Q: The target is a STAS domain-containing protein from Chloroflexota, and the binder is an antibody Fv.

Target sequence: MAKDVQFRQDGKIGFLDFPRDVIAQTRESAYAAFNQLSVSKVEIVAMNFETSDYLNSAGIGLVISLVEDANRAGRRVFAYGLSSHYRKLFSMVGLTERLSLVANEQAMRDKLNPPPPPEEVKKEEPKKEEPKS

Starting binder: VH: QVQLVQSGAEVKKPGSSVKVSCKASGGSTTIYSISWVRQAPGQGLEYLGWILFFAGWTKYNEKFKGRVTITADKSTSTAYMELSSLRSEDTAVYYCARLEFGEDEEGQFYIYWGQGTMVTVSS VL: DVVMTQSPLSLPVTLGQPASISCRSSQSLVDEYGTIYLYWFQQRPGQSPRRLIYKASNRDSGVPDRFSGSGSGTDFTLKISRVEAEDVGVYYCMQTLDALMTFGQGTKLEIK

A model of the two together, with the target as the first chain:
Amino acid sequence: MAKDVQFRQDGKIGFLDFPRDVIAQTRESAYAAFNQLSVSKVEIVAMNFETSDYLNSAGIGLVISLVEDANRAGRRVFAYGLSSHYRKLFSMVGLTERLSLVANEQAMRDKLNPPPPPEEVKKEEPKKEEPKS
Amino acid sequence: QVQLVQSGAEVKKPGSSVKVSCKASGGSTTIYSISWVRQAPGQGLEYLGWILFFAGWTKYNEKFKGRVTITADKSTSTAYMELSSLRSEDTAVYYCARLEFGEDEEGQFYIYWGQGTMVTVSS
Amino acid sequence: DVVMTQSPLSLPVTLGQPASISCRSSQSLVDEYGTIYLYWFQQRPGQSPRRLIYKASNRDSGVPDRFSGSGSGTDFTLKISRVEAEDVGVYYCMQTLDALMTFGQGTKLEIK
């Protein structure tokens, strides 16, 4: 369980909750969880890395393969919970051109259902910047 | 231990195409990119584009969009750069560079360069 | 695209004297965690480029300690405390904010 990718669903969103280590041994559970998307009529794949501390080369290759498979099936892919190190790595390998990198689950939901624009209201704080790939 | 060996020098006429190969060997990871950079005589380094070897994903410098094509052959561990519609200003040494991601906490990129391929475009 | 601007483009230096090369980017190369995506390369005559400095200030393996990098945000500097004959070549700054790397114009260091 703690070493496996877990599937959960909320409507048309399928979540893949990645473990602490994303490595070659993660592949089997990742594809088991990913296959649940096919039978669950999921349109959106959310890759959750909030509890992930380490992704090695094999783990990155696994993510690339899952993203390609999701894209081929016409599903939108989001990823969240990555450290700045792995966000940069995702950018450098081109993953950010094939998925939306967001800060957390709520940021994903906001992009899927954007709130109405605020009325010229107080905007004191810097705007969130989208990652560039 | 990473080695990049490029194909030999080429002399081309304007309007033709050139295809330079870059064979990679060594290294301990399957996730790396091959970037192409050129250097005209007496000039600086100019980036053409890259390919992620594992997935075949590419990205190009917009200056060369439409003229450059980068491909990979996994069976021979070889990347290719093809530049079409050659002009005299395309005369340059063309380098391939392998970018590997470090596995340490700093996320640094290791960059290994090929020996360069001189391409001369003259009538 | 991120534009990288170096100065000077030509740097004649007396052997044993210091050298300083400036690099400016059109946008910040620092992320929200303080990581700096700026590298320095050395290209000796007739050779492929060699990495000197990564993340603005870290010397690569085998790089003499007379080389140092500094800077943050959009302004960066490479310094050579005492130039030696082997330091002749062209020096480039490079950014890695995205998959396409871009380089400064290069600074040609010569012994005068």

Where do they meet?

A: At a mostly helical site, where hydrophobic Ile64, Leu89, Met92 and Val93 lie among polar residues such as Ser57, Glu68, Arg87 and Lys88. All structures and binding effects here come from computation, not measurement. Binder residues carry H: or L: for the heavy or light chain, target residues have no prefix, and numbering is sequential along each chain. Each mutant is compared with the template, the best design so far.

Q: What does L:Asp31Glu/L:Asp98Asn do?

A: It is predicted to be tolerated, without displacing the template. Both positions are peripheral: L:Glu31 still grazes Ser84, and L:Asn98 grazes Lys88.

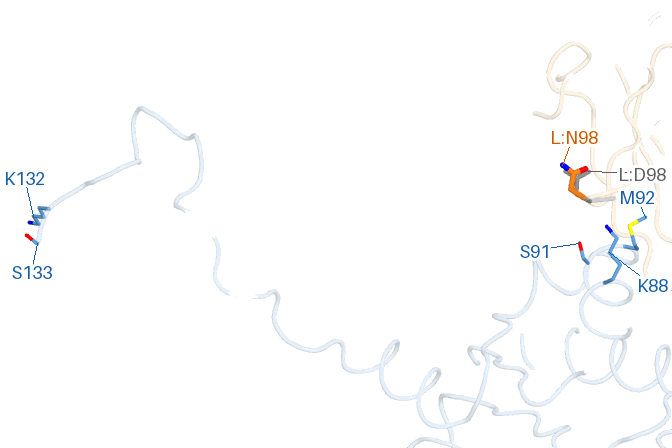
L:Asp98Asn near Lys88, Ser91 and Met92, with the old side chain gray, the new one orange and target residues blue. Here and below, any dashes link polar atoms that lie close in one sampled model; the text counts only contacts that most of the models share.

Q: And H:Lys59Tyr/L:Asp98Gln?

A: This is expected to reduce affinity. H:Tyr59 rests against Glu97 but cannot keep lysine's salt bridge, a plausible cost. L:Gln98 stays peripheral.

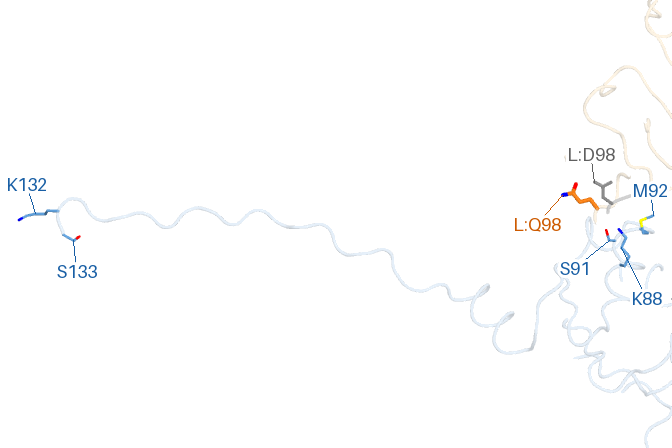
L:Asp98Gln beside Lys88, Ser91 and Met92.

Q: What about H:Trp57Gln/L:Asp98Ser?

A: It scores far below the template, with no reliable pose. In CDR-H2, H:Trp57 lies against Ile64, Val93, Gly94, Leu95 and Arg98 and hydrogen-bonds to Glu68. Glutamine probably cannot replace that broad ring, though the serine's effect is not separated.

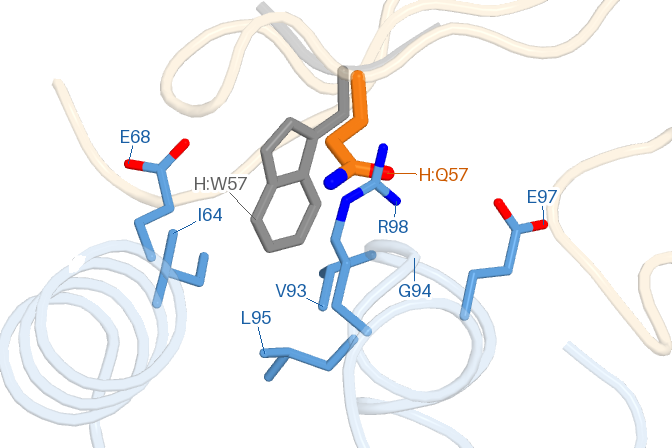
H:Trp57Gln overlaid on the template's pose, among Ile64, Glu68, Val93 and Arg98.

Q: How does H:Ala55Ser/L:Tyr37Leu fare?

A: It scores about level, so the template stays. H:Ser55 skims Ile64 and Glu68 as alanine does, and L:Leu37 preserves contact with Lys88, suggesting that a ring is optional there.

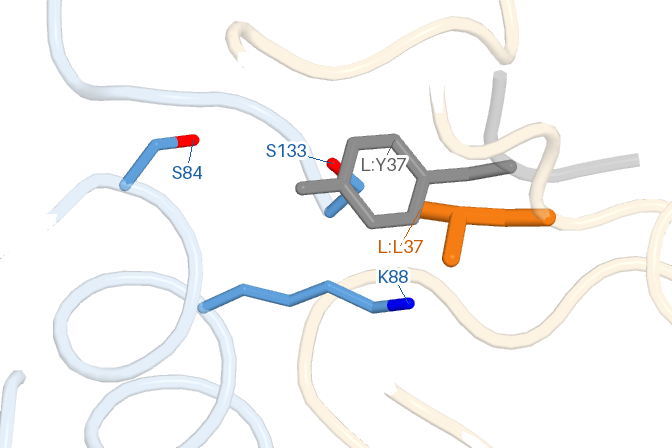
L:Tyr37Leu with Ser84 and Lys88.

Q: And L:Tyr37Gln/L:Asp98Tyr?

A: The pair is expected to hurt. Neither new residue holds a steady target contact. Polar glutamine may suit the hydrocarbon stem of Lys88 less well than tyrosine or leucine does.

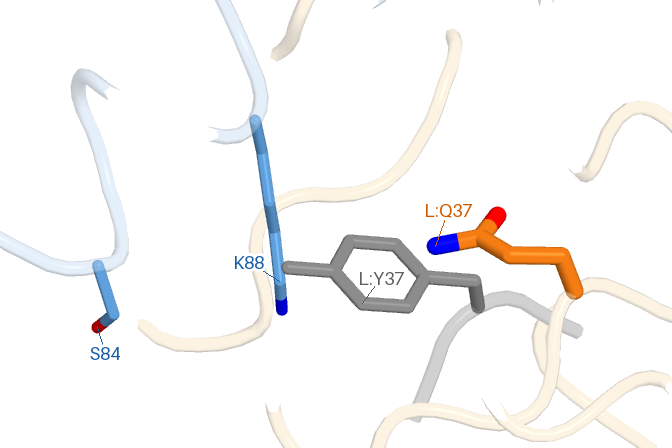
L:Tyr37Gln with Ser84 and Lys88.

Q: What happens with L:Thr96His/L:Leu97Phe?

A: Binding is less likely, by the model. Both CDR-L3 positions lose their backbone hydrogen bonds to Lys88; the histidine meets Met92 instead, and the phenylalanine brushes Ser91. Larger side chains may displace the backbone.

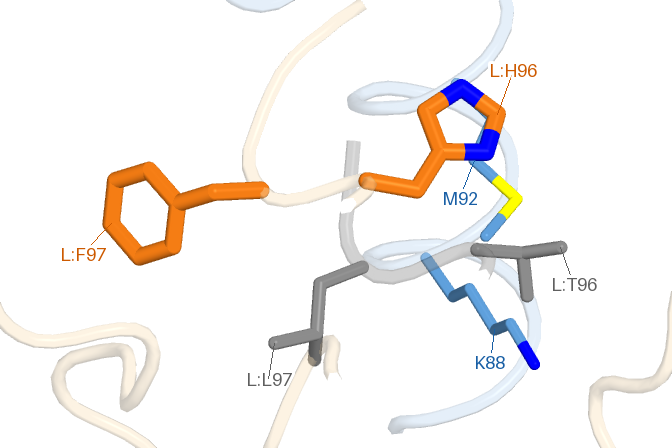
L:Thr96His/L:Leu97Phe near Lys88 and Met92.

Q: And H:Phe54Asn/L:Tyr33His?

A: It scores below the template. H:Asn54 gives up the ring's packing against Gly61 and Ile64. L:His33 gains a hydrogen bond to Ser84 but leaves Arg87. The lost packing probably outweighs the gain.

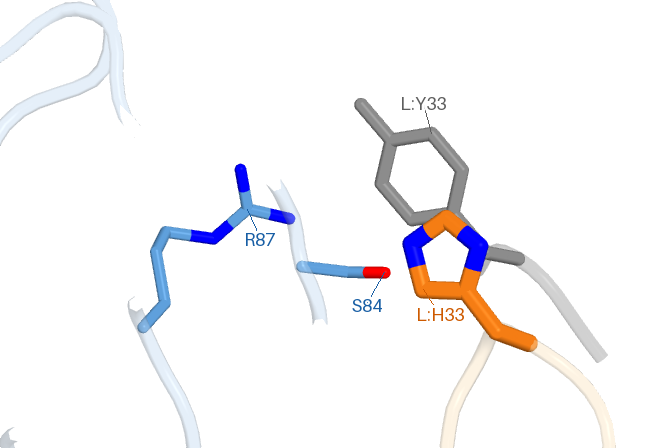
L:Tyr33His beside Ser84 and Arg87.

Q: What of H:Thr30Ile/H:Leu52Tyr?

A: It is predicted to be very damaging. H:Ile30 settles against Ser57, and H:Tyr52 reaches Ile64 as well as Val93. However, H:Phe54 loses Ile64 and H:Thr29 loses its hydrogen bond to Ser57. The bulky tyrosine may crowd its neighbors.

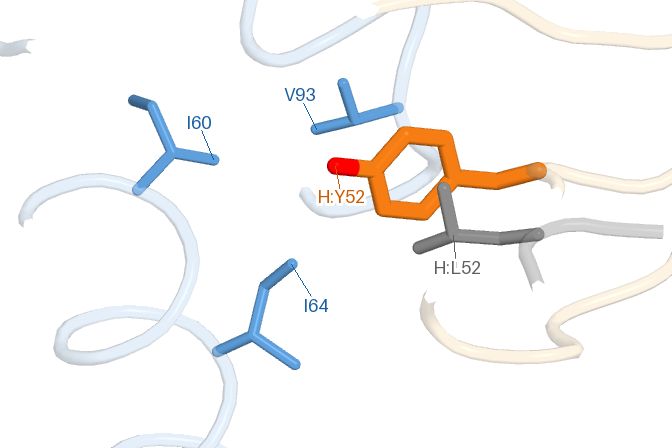
H:Leu52Tyr among Ile60, Ile64 and Val93.

Q: How about H:Leu52Ile/L:Glu32Leu/L:Ala99Ile?

A: This mutant is much less likely to bind, by the model, and its placement is uncertain. Leucine cannot keep the salt bridge from L:Glu32 to Arg87, but the changes beside Val93 and Met92 could also contribute.

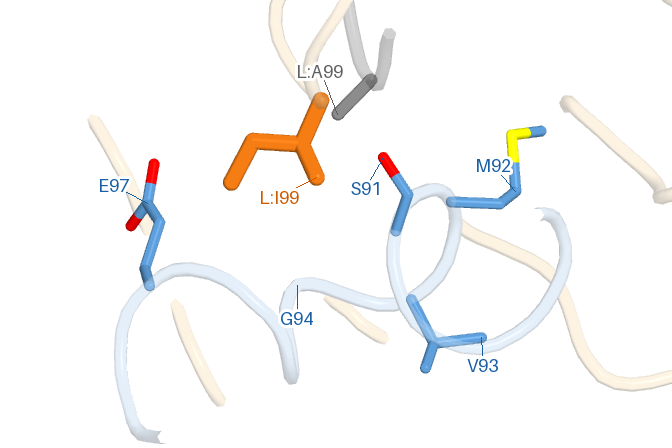
L:Ala99Ile near Ser91, Met92 and Val93.

Q: And H:Ile31Phe/H:Phe54Arg/H:Ala55Lys?

A: These are expected to reduce affinity sharply. H:Phe31 trades Ser57 for Ile64, and H:Lys55 forms a salt bridge with Glu68, but H:Arg54 finds no stable partner. The new charge pair apparently cannot offset losing the H:Phe54 ring and contacts with Ser57.

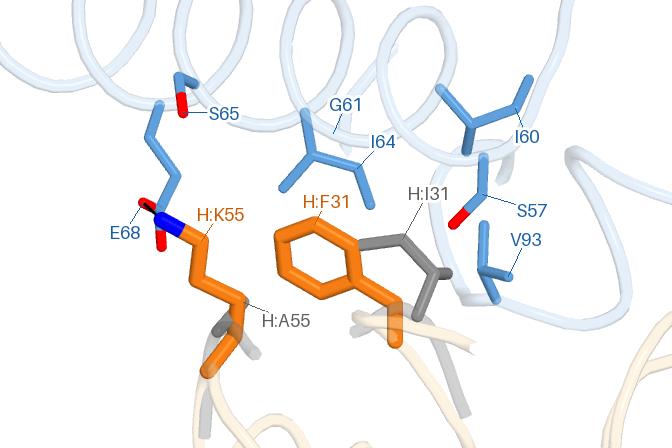
H:Ile31Phe/H:Ala55Lys with Ser57, Gly61, Ile64 and Glu68.

Q: What does H:Ile31Thr/H:Phe101Leu/H:Gly107Ser do?

A: It scores far below the template. H:Leu101 keeps Leu89 but loses Met92 and Val93, perhaps leaving that hydrophobic patch underfilled. H:Thr31 gains a hydrogen bond to Ser57 while H:Thr29 loses its own, and H:Ser107 remains marginal.

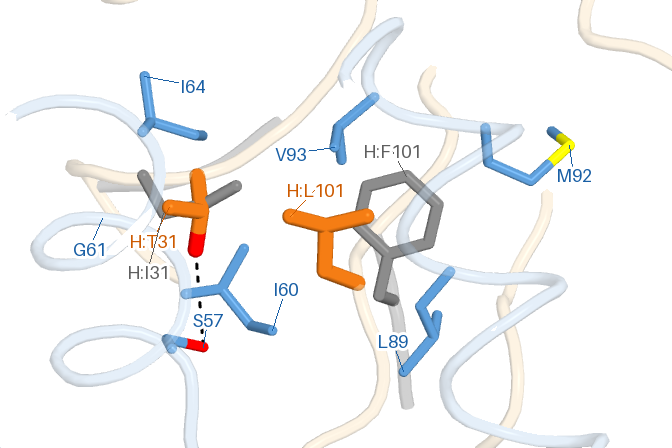
H:Ile31Thr/H:Phe101Leu with Ser57, Leu89, Met92 and Val93.

Q: And H:Phe101Val/L:Glu32Ile/L:Leu97Phe?

A: The combination is expected to hurt badly. No dependable pose emerges, so the cause is uncertain. Shrinking H:Phe101 and removing the charge that pairs with Arg87 are both candidates.

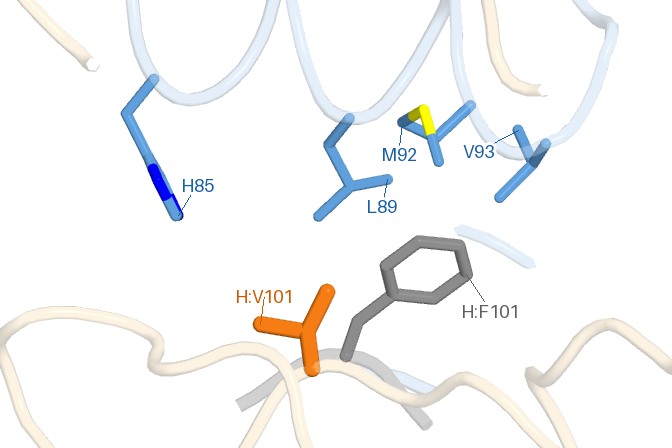
H:Phe101Val overlaid on the template's pose, near Leu89, Met92 and Val93.

Q: What about H:Glu103Thr/H:Asp104Glu/L:Tyr33Asp?

A: This is expected to enhance affinity and becomes the template. In CDR-H3, the longer H:Glu104 hydrogen-bonds to Ser83 and lies against His85, which aspartate only grazes. H:Thr103 makes little contact, but the H:Gly102 backbone now bonds to His85. L:Asp33 exchanges Arg87 contact for a hydrogen bond to Ser84, and H:Thr30 bonds to Ser57. These polar contacts plausibly explain the gain, though no substitution is isolated.

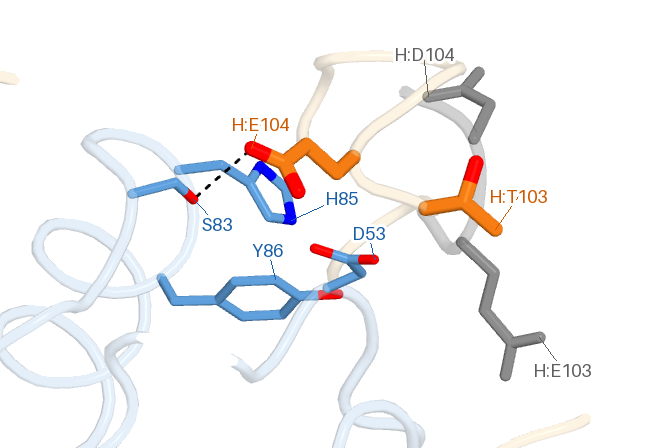
H:Glu103Thr/H:Asp104Glu near Ser83 and His85, with the earlier binder overlaid on the new pose.

Q: How does H:Phe109Asp/L:Tyr37Trp fare?

A: It is predicted to be damaging. L:Trp37 adds Met92 to its Lys88 contact, but H:Asp109 loses Lys88 despite their opposite charges. The new bonds to Ser83 and His85 also disappear, so the phenylalanine may help position CDR-H3.

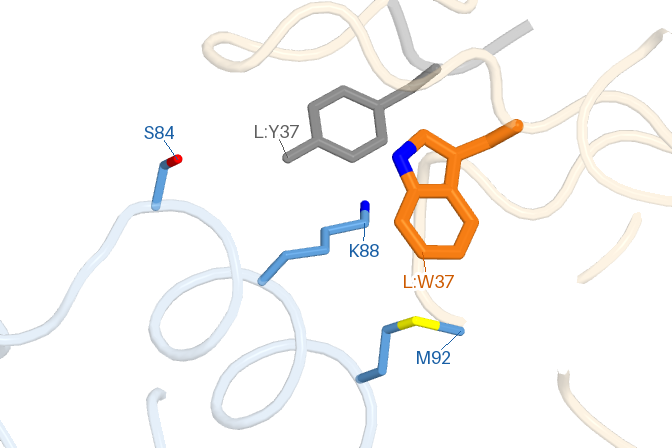
L:Tyr37Trp with Ser84, Lys88 and Met92.

Q: And H:Thr103Val/L:Leu97Phe?

A: It scores below the template. H:Val103 gains Asn56, Ser57, Ile60 and Leu89, and L:Phe97 keeps the backbone bond to Lys88. Yet the binder shifts, and H:Phe54 leaves Gly61 and Ile64, possibly costing more than valine adds.

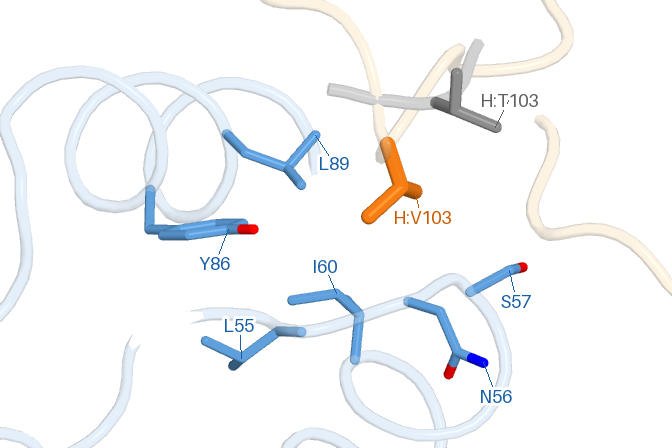
H:Thr103Val near Asn56, Ser57, Ile60 and Leu89, with the template overlaid on the new pose.

Q: What of H:Thr30Ile/L:Ala99Pro?

A: The pair is expected to help, and this mutant becomes the template. H:Ile30 swaps a side-chain hydrogen bond for packing against Ser57 while keeping the backbone bond. L:Pro99 sits against Met92, which alanine only brushes, and H:Ile31 regains Gly61. Closer packing may explain the gain. The earlier setback with H:Ile30 may therefore reflect H:Tyr52 or the different template.

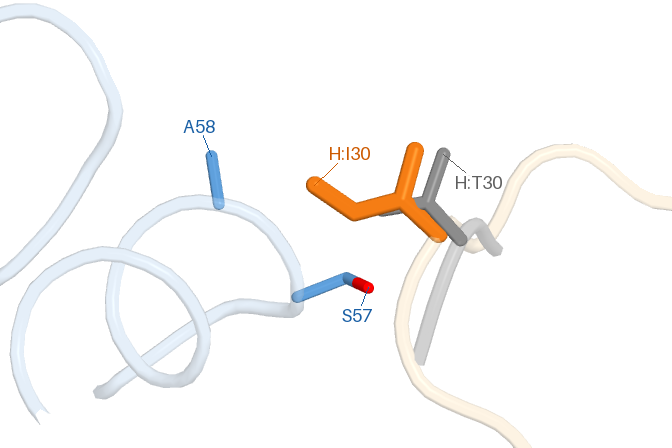
H:Thr30Ile beside Ser57 and Ala58.

Q: And H:Thr29Val/H:Leu52Ile/L:Asp98Leu?

A: Binding is far less likely, by the model. H:Val29 lacks the hydroxyl for bonding to Ser57, while L:Leu98 stays peripheral. H:Ile52 still meets Val93, but H:Trp57 loses that residue and L:Pro99 loses Met92. Even similarly sized replacements seem able to unsettle this interface.

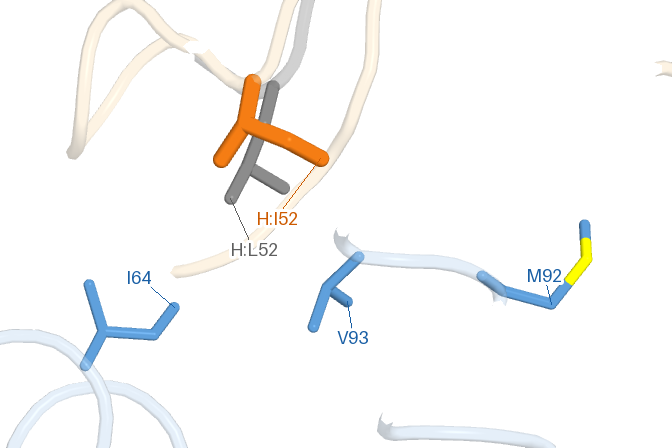
H:Leu52Ile among Ile64, Met92 and Val93.

Q: Which design comes out best?

A: The one carrying H:Thr30Ile/H:Glu103Thr/H:Asp104Glu/L:Tyr33Asp/L:Ala99Pro. It scores far above the start, with a confidently predicted interface.

Final binder: VH: QVQLVQSGAEVKKPGSSVKVSCKASGGSTIIYSISWVRQAPGQGLEYLGWILFFAGWTKYNEKFKGRVTITADKSTSTAYMELSSLRSEDTAVYYCARLEFGTEEEGQFYIYWGQGTMVTVSS VL: DVVMTQSPLSLPVTLGQPASISCRSSQSLVDEDGTIYLYWFQQRPGQSPRRLIYKASNRDSGVPDRFSGSGSGTDFTLKISRVEAEDVGVYYCMQTLDPLMTFGQGTKLEIK

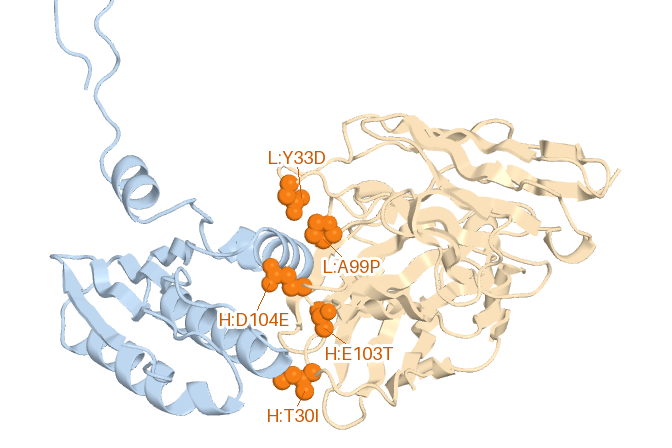
The final complex, with the target pale blue, the binder pale orange and substituted side chains as orange spheres.

Q: What does this target want from a binder?

A: The predictions favor a hydrophobic center: aromatic H:Trp57 and H:Phe54 over Ile64, H:Trp50 and H:Leu52 at Val93, H:Phe101 at Leu89, and H:Phe109 at Lys88 and Met92. Nonpolar H:Ile30, H:Ile31 and L:Pro99 extend the packing, and leucine appears able to stand in for L:Tyr37.

Around that center they favor matched polar partners: the H:Thr29 hydroxyl for Ser57, acidic H:Glu104, L:Asp33 and L:Glu32 for Ser83, Ser84 and Arg87 respectively, and the CDR-L3 backbone for Lys88.

Because the substitutions come in groups, single-position lessons remain inferences. Still, the predictions argue against shrinking the central rings or making them polar, removing the salt bridges to Arg87 and Glu97, reshaping H:Leu52, and adding contacts at the expense of established ones.